The target is a tail assembly chaperone protein.

Target sequence: MDKKLLDALAAKAEQRKADKAKAKQFEVGGQMLDFVKIGHTAQLDAYEAFIEASGNVSTSLSIAAQVIYDCCPALQEPALHAALGITDPYDTVWALMSVREVNVLGQQIFAWLELLPEDENAKAEQDPAKN

Starting minibinder: SESIIERILKILKQLKEKVSEESIDEAMEKLRELAEESSEETKKVLENAIEIVEEVKKNPEHADDLLNIIQFFLRFFFYAEDNR

This is the structural model for those sequences.
Amino acid sequence: MDKKLLDALAAKAEQRKADKAKAKQFEVGGQMLDFVKIGHTAQLDAYEAFIEASGNVSTSLSIAAQVIYDCCPALQEPALHAALGITDPYDTVWALMSVREVNVLGQQIFAWLELLPEDENAKAEQDPAKN
Amino acid sequence: SESIIERILKILKQLKEKVSEESIDEAMEKLRELAEESSEETKKVLENAIEIVEEVKKNPEHADDLLNIIQFFLRFFFYAEDNR
């Protein structure tokens, strides 16, 4: 293996490790919460499940909600589940977020996890007085 | 040049701009015709898109939300297909 290639790959791996440790904030239920990237295996599982859903609404939204939950430690707090009367932890997302909110945040999370490219057209649509 | 997923997205975007019984029926007809031309994998995607348009017909006041949901998946699926 070329030493330059090895050094470049090692530097890339170190950069990705640092990015993974950094929390990113997203809004849930009117609160800015910390999100932490799920592990590589969980990301691949979500990717494959989303492909397999083939556009089924219930399945696709369920997968998005699970990814939101898995990336957000605050939603995983047992005290929150108890306060909301939740027995299925993934119902925590549905207790705090509408279908519309899950759809929007799900796209943001997928892009943040690099499972969906950032869409230059989506940025343009958001910028020019489009609501 | 234009992929089948891009054609689906255009059909749904047109429907989203003006929701009426006529535009719903037209979108459904176009999606069914496209399904006849498609591989078995893409046909499954189109069948789910048709189900969304049927739901828009039942609940037209929720059209934007329903169409935004399927557009999330279609953009994901287009990206995934492009990387195969």

All structures here are computed, and whether a mutation helps or hurts binding is a prediction that no experiment has checked.

## Round 1: L9R, V45I and I69P

Binder Leu9, in helix 1, has no steady target contact, and Val45, in helix 3, grazes the target's Ser54. Ile69, in helix 4, packs against target Val57, Leu61, Val99 and Asn103.

The triple mutant ranks better than the start and becomes the template. Arg9 makes no steady contact either, Ile45 packs on Ser54, and Pro69 keeps Val57 and Leu61. A longer reach at 45 or a compact nonpolar ring at 69 could help, but their effects cannot be separated.

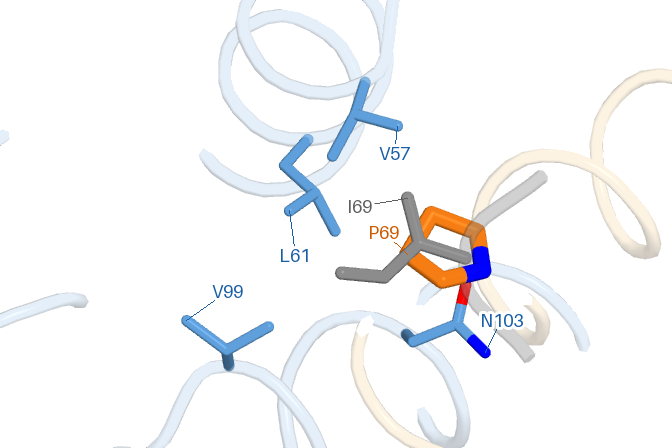
I69P beside Val57, Leu61, Val99 and Asn103, with the old side chain in gray, the new one in orange and target residues in blue. Each close-up shows one of several predicted models, with close polar atoms joined by dashes; the text counts only contacts that most of the models share.

## Round 2: N68F

Binder Asn68, in helix 4, makes a backbone hydrogen bond to the target's Asn103.

Predicted affinity falls sharply, so Asn68 stays. Phe68 packs on target Arg100, Asn103 and Val104, and binder Asp64 gains a salt bridge to Arg100, but the hydrogen bond is gone. A bulky ring probably suits this largely polar edge poorly, despite the added contacts.

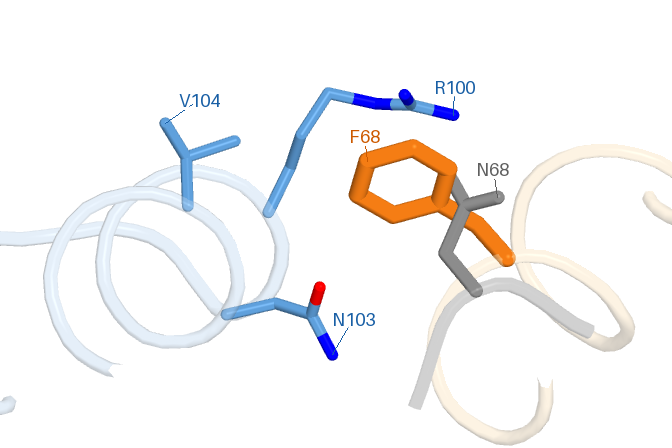
N68F with target Arg100, Asn103 and Val104.

## Round 3: N48T

In helix 3, binder Asn48 hydrogen-bonds to the backbone of target Ser54 and lies against Gly55.

The result is a large predicted loss, and the template is unchanged. The variant cannot be placed reliably on the target. Threonine is polar too, but it is short and branches next to the backbone, so it may be unable to reach this target loop.

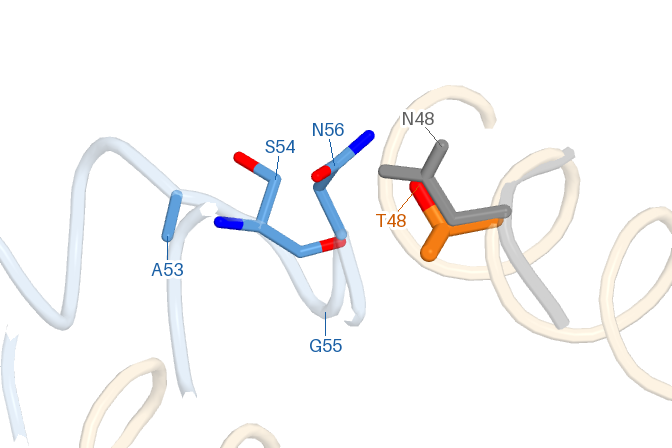
N48T laid onto the template's pose, near target Ala53, Ser54, Gly55 and Asn56.

## Round 4: K44R, L66F and Y79M

Binder Lys44 rests on target Ser54, and Leu66 only brushes Val57. Tyr79, late in helix 4, lies along the target's Leu115, Leu116 and Pro117.

This combination ranks far worse and is dropped. With no dependable model of the complex, the cause is open. Replacing a flat ring with flexible methionine could weaken packing on that nonpolar loop, but the added bulk at 44 or 66 could also matter.

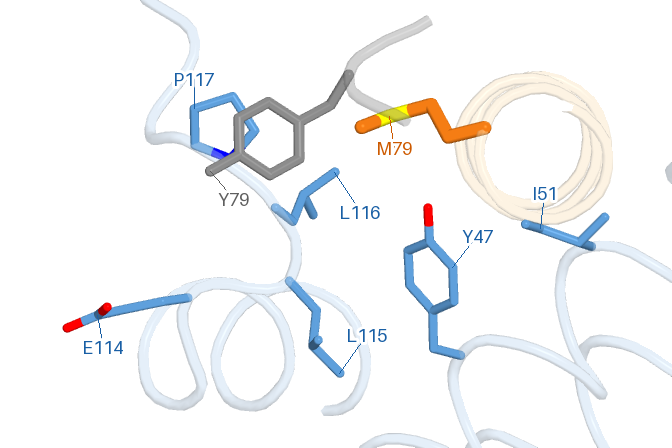
Y79M overlaid on the template's pose, with target Tyr47, Ile51 and Glu114 through Pro117.

## Round 5: F72Y

Binder Phe72 sits at the center of the helix 4 face, among target Phe50, Asn103, Gly106, Gln107, Phe110 and Leu116.

The mutation is expected to reduce affinity greatly, and Phe72 is retained. No convincing bound arrangement emerges. Tyrosine adds only a hydroxyl, so the likely problem is a polar group at the ring's tip, where it would have to shed water and may find no room or partner.

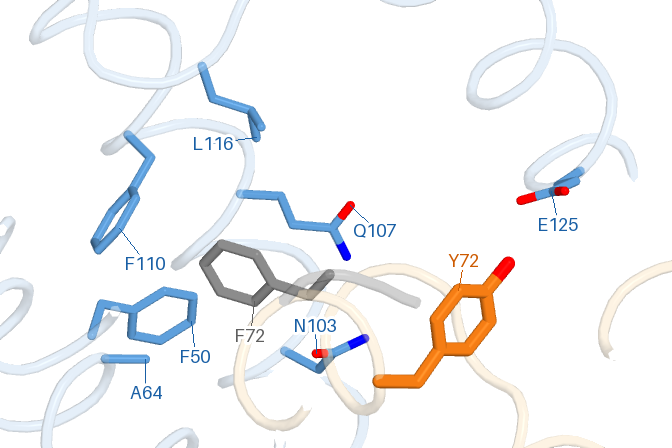
F72Y laid onto the template's pose, among target Phe50, Ala64, Asn103, Gln107, Phe110 and Leu116.

## Round 6: F73I

The neighboring binder residue, Phe73, packs on the target's Phe50, Ser54 and Gly55.

Here there is a predicted gain, and Ile73 joins the template. It keeps Phe50 and Gly55, gives up Ser54, and reaches Val57 and Ser60. Binder Asn48, Ile70 and Phe72 also pick up target Asn56, Val57 and Leu61, respectively. The smaller, branched hydrophobe seems to let the whole face settle closer.

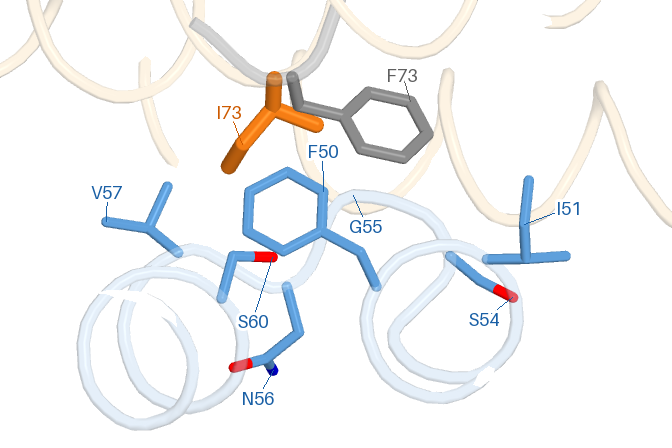
F73I with target Phe50, Ser54, Gly55, Val57 and Ser60.

## Round 7: I70V and F76Y

Binder Ile70 touches target Val57, while Phe76 fills a hydrophobic patch formed by the target's Tyr47, Phe50, Ile51 and Phe110.

The pair ranks much lower, and neither mutation is kept. The binder's placement becomes uncertain. A hydroxyl in that greasy patch looks costlier than trimming one carbon at 70, although the two are not tested apart.

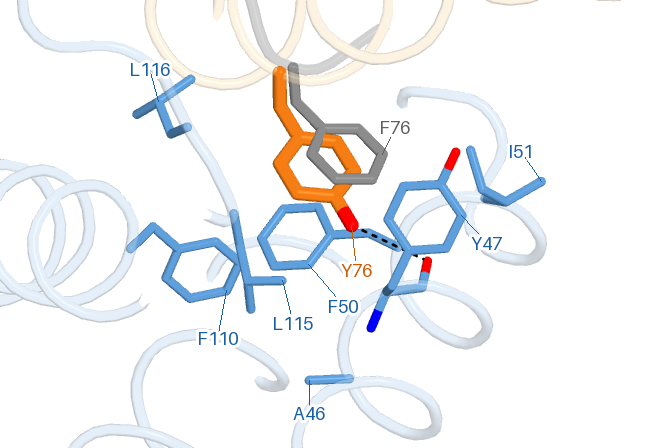
F76Y amid target Tyr47, Phe50, Ile51, Phe110, Leu115 and Leu116.

## Round 8: I52T

From helix 3, binder Ile52 packs against the target's Val57.

Predicted affinity falls, and the template keeps isoleucine. Thr52 still touches Val57, but binder Ile45 loses target Ser54, Ile70 loses Val57 and Phe72 loses Leu61. The smaller, more polar residue may loosen the surrounding packing.

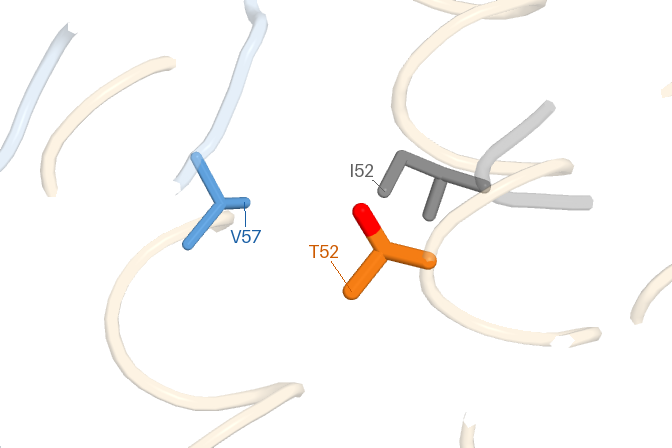
I52T next to target Val57.

## Round 9: D65Y, P69Y and F77Q

Binder Asp65 forms a salt bridge with target Arg100. Pro69 packs on the target's Val57, Leu61 and Asn103, and Phe77 on its Ile51 and Ser54.

Together these bring a steep predicted loss and are set aside. There is no trustworthy complex to inspect. The variant removes a charge pair, puts a large ring in a compact residue's place and makes a hydrophobic contact polar, and any of these might contribute.

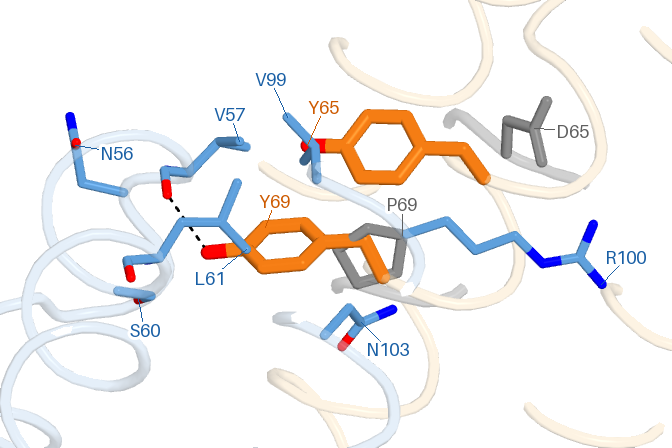
P69Y and D65Y near target Val57, Leu61, Val99, Arg100 and Asn103.

## Round 10: I45D, P69N and Y79L

Binder Ile45 packs on target Ser54, and their backbones share a hydrogen bond. Pro69 faces the target's Val57, Leu61 and Asn103, and Tyr79 covers its Leu115 through Pro117.

The variant ranks far worse, leaving the template as it is. Its bound position is unresolved. Two nonpolar side chains turn charged or polar and a ring disappears, so weaker hydrophobic packing is plausible, though no single mutation can be blamed.

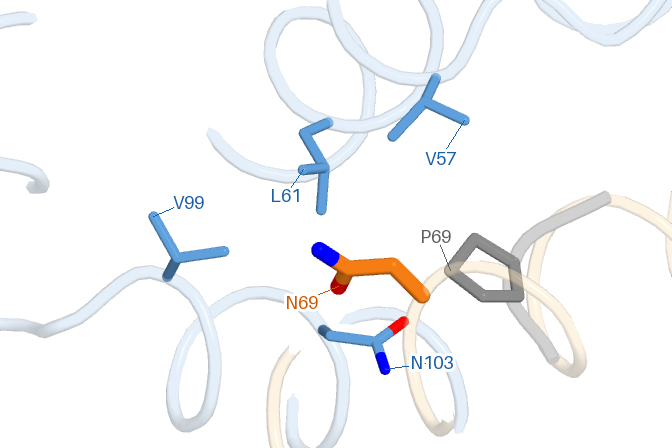
P69N with target Val57, Leu61, Val99 and Asn103.

## Round 11: K44E, P69S and F76Y

Binder Lys44 lies on target Ser54, Pro69 on Val57, Leu61 and Asn103, and Phe76 on Tyr47, Phe50, Ile51 and Phe110.

Predicted affinity drops steeply, and all three are discarded. No reliable docking is found. Tyr76 has now appeared in two large losses, which strengthens the suspicion against its hydroxyl, but polar Ser69 and the charge reversal at 44 remain possible causes.

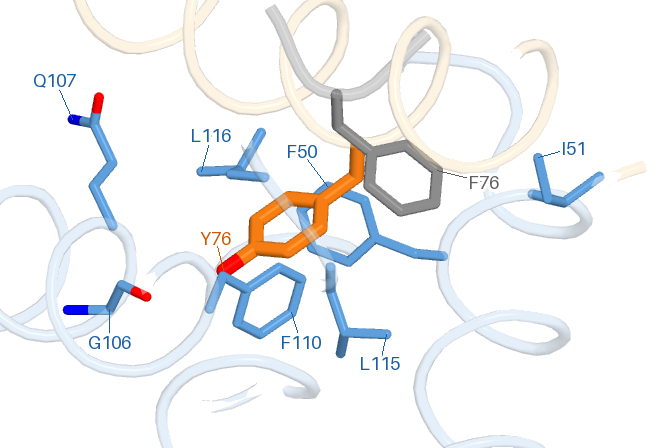
F76Y superposed on the template's pose, with target Phe50, Ile51, Phe110, Leu115 and Leu116.

## Round 12: N68Q, F72W and Y79H

In this template, binder Asn68 only grazes target Asn103. Phe72 is surrounded by the target's Phe50, Leu61, Ala64, Asn103, Gly106, Gln107, Phe110 and Leu116, and Tyr79 lies on Leu115 through Pro117.

These mutations are expected to reduce affinity substantially and are not carried forward. The modelled complex is too uncertain to read. Tryptophan may crowd an enclosed site, with the other two changes possibly adding to the cost.

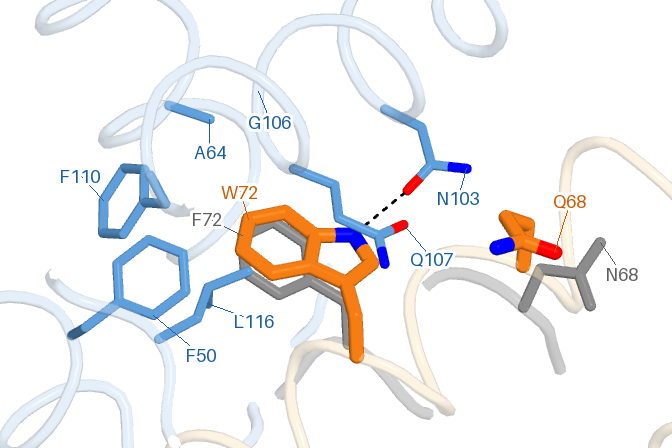
F72W and N68Q with target Phe50, Ala64, Asn103, Gly106, Gln107, Phe110 and Leu116.

## Round 13: I8A, I52T and A80V

Binder Ile8, in helix 1, has no lasting target contact. Ile52 packs on target Val57, and Ala80, toward the end of helix 4, on Tyr47.

The set ranks higher and becomes the template. Val80 reaches target Ile51 as well as Tyr47, while Ala8 has no steady contact. Thr52 now only skims Val57, and binder Ile70 and Phe72 again lose their packing on Val57 and Leu61. Since I52T alone ranked worse, the gain probably comes from the others. Fuller hydrophobic packing by Val80 is the visible candidate, but an indirect effect of Ala8 is not excluded.

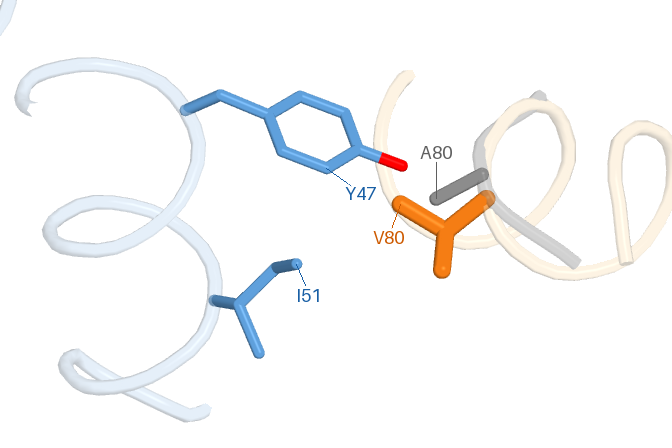
A80V against target Tyr47 and Ile51.

## Round 14: S23G and I70L

Binder Ser23, in helix 2, makes no steady contact with the target, and Ile70 is now only just within reach of target Val57.

Predicted affinity rises, and both mutations enter the template. Gly23 also lacks a steady contact, and Leu70 lightly touches target Gly55 and Val57. Binder Asp65 gains packing on target Val99, while Phe72 loses Ala64. These small shifts do not explain the gain.

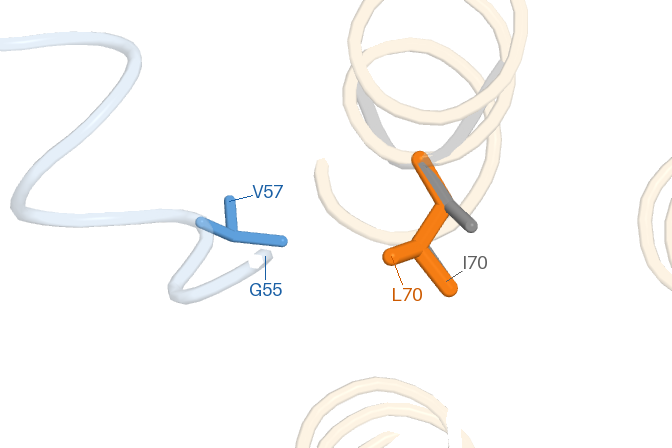
I70L near target Gly55 and Val57.

## Round 15: Q71N

Binder Gln71, in helix 4, rests against the target's Glu125.

The variant ranks about the same, so Gln71 stays. The shorter asparagine has no steady target contact, suggesting that this peripheral polar contact contributes little.

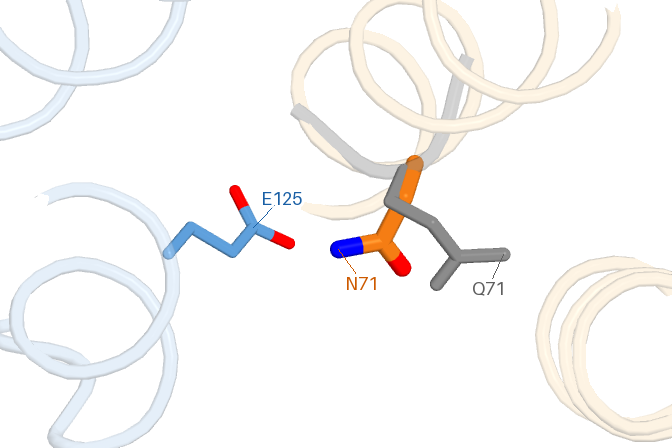
Q71N with target Glu125.

## Round 16: N48E

Binder Asn48 still hydrogen-bonds to the backbone of target Ser54 and packs on Gly55.

Predicted affinity is essentially unchanged, and the template keeps asparagine. Glu48 packs on target Gly55 and Asn56 and hydrogen-bonds to Asn56 instead, while binder Phe76 gains target Leu116. Taken with N48T, this suggests that the position needs a polar group able to reach the loop, with some freedom in its partner.

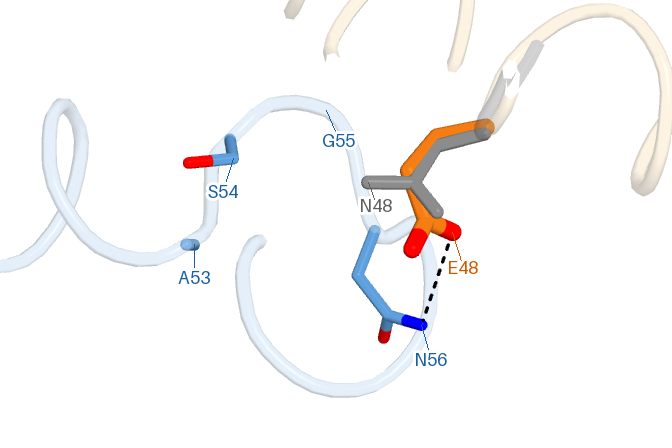
N48E beside target Ala53, Ser54, Gly55 and Asn56.

## Round 17: D65V and Y79H

Binder Asp65 now packs on target Val99, without its earlier salt bridge. Tyr79 covers the target's Leu115 through Pro117 and hydrogen-bonds to the backbone of Glu114.

There is no clear predicted gain or loss, and the template stands. Val65 keeps Val99. His79 keeps Leu116 and Pro117 but loses Leu115 and the hydrogen bond, and binder Asn68 loses its backbone bond to target Asn103. Unless the mutations offset each other, neither bond is essential here, and a smaller ring can serve at 79.

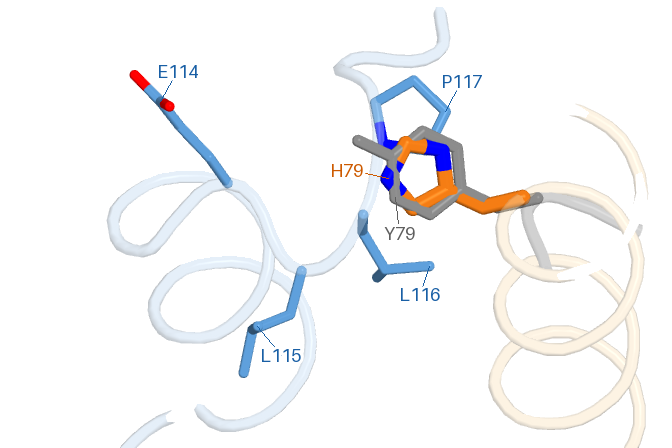
Y79H along target Glu114, Leu115, Leu116 and Pro117.

## Round 18: N68Q and F72W

Binder Asn68 makes its backbone hydrogen bond to target Asn103, and Phe72 sits among the target's Phe50, Asn103, Gly106, Gln107, Phe110 and Leu116.

The double mutant ranks worse and is left behind. Gln68 only brushes target Arg100 and Asn103. Trp72 keeps most of the old contacts, adds Ala64 and hydrogen-bonds to Asn103. The larger ring can therefore enter the site, but it may fit less comfortably, or the cost may lie with Gln68.

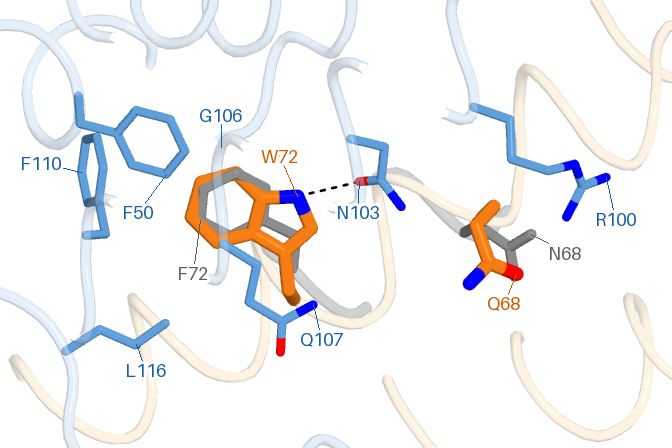
F72W and N68Q with target Phe50, Arg100, Asn103, Gly106, Gln107, Phe110 and Leu116.

## Round 19: I73L, F76L and Y79H

Binder Ile73 packs on target Phe50, Gly55, Val57 and Ser60, and Phe76 on Tyr47, Phe50, Ile51 and Phe110. Tyr79 lies along the target's Glu114 through Pro117.

A large predicted loss follows, and the template is retained. No well-defined complex is obtained. Because His79 was tolerated alongside Val65, suspicion falls on the leucines, which stay hydrophobic but may lack the shapes these sites need.

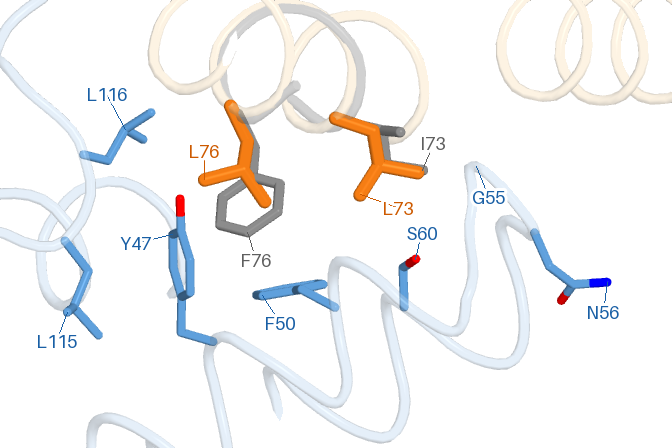
F76L and I73L with target Tyr47, Phe50, Gly55, Asn56, Ser60, Leu115 and Leu116.

## The final design

The best design is the template from round 14, carrying I8A, L9R, S23G, V45I, I52T, I69P, I70L, F73I and A80V. It ranks far better than the start, and its interface is predicted with confidence.

Final sequence: SESIIERARKILKQLKEKVSEEGIDEAMEKLRELAEESSEETKKILENAIETVEEVKKNPEHADDLLNPLQFILRFFFYVEDNR

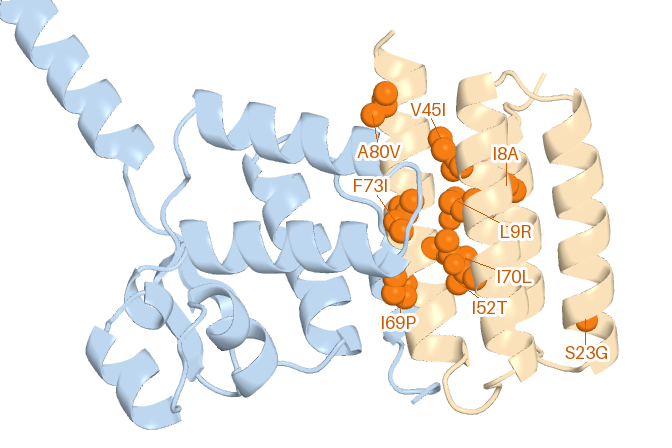
The final complex, with the target in pale blue, the binder in pale orange and side chains that differ from the start as orange spheres.

## What this target wants

The predictions favor a closely fitted hydrophobic face on binder helix 4. Phenylalanine is preferred at 72 and 76, around the target's Phe50 and Phe110, and isoleucine beats phenylalanine at 73. Pro69 against target Val57 and Leu61, Phe77 against Ile51, and Val80 against Tyr47 and Ile51 extend that face, though none was tested alone. A ring at 79 suits the target's Leu116 and Pro117.

At the edges, the predictions favor asparagine at binder position 68, and asparagine or glutamate at 48 to meet the target loop from Ser54 to Asn56. Binder Arg75 hydrogen-bonds to target Gln107 and the Pro117 backbone, but was never varied. Positions 65 and 71 appear more forgiving.

The clearest things to avoid, each a large predicted loss by itself, are tyrosine at 72, phenylalanine at 68 and threonine at 48. On evidence from combinations only, the predictions also disfavor tryptophan at 72, tyrosine or leucine at 76, and polar or bulky residues at 69.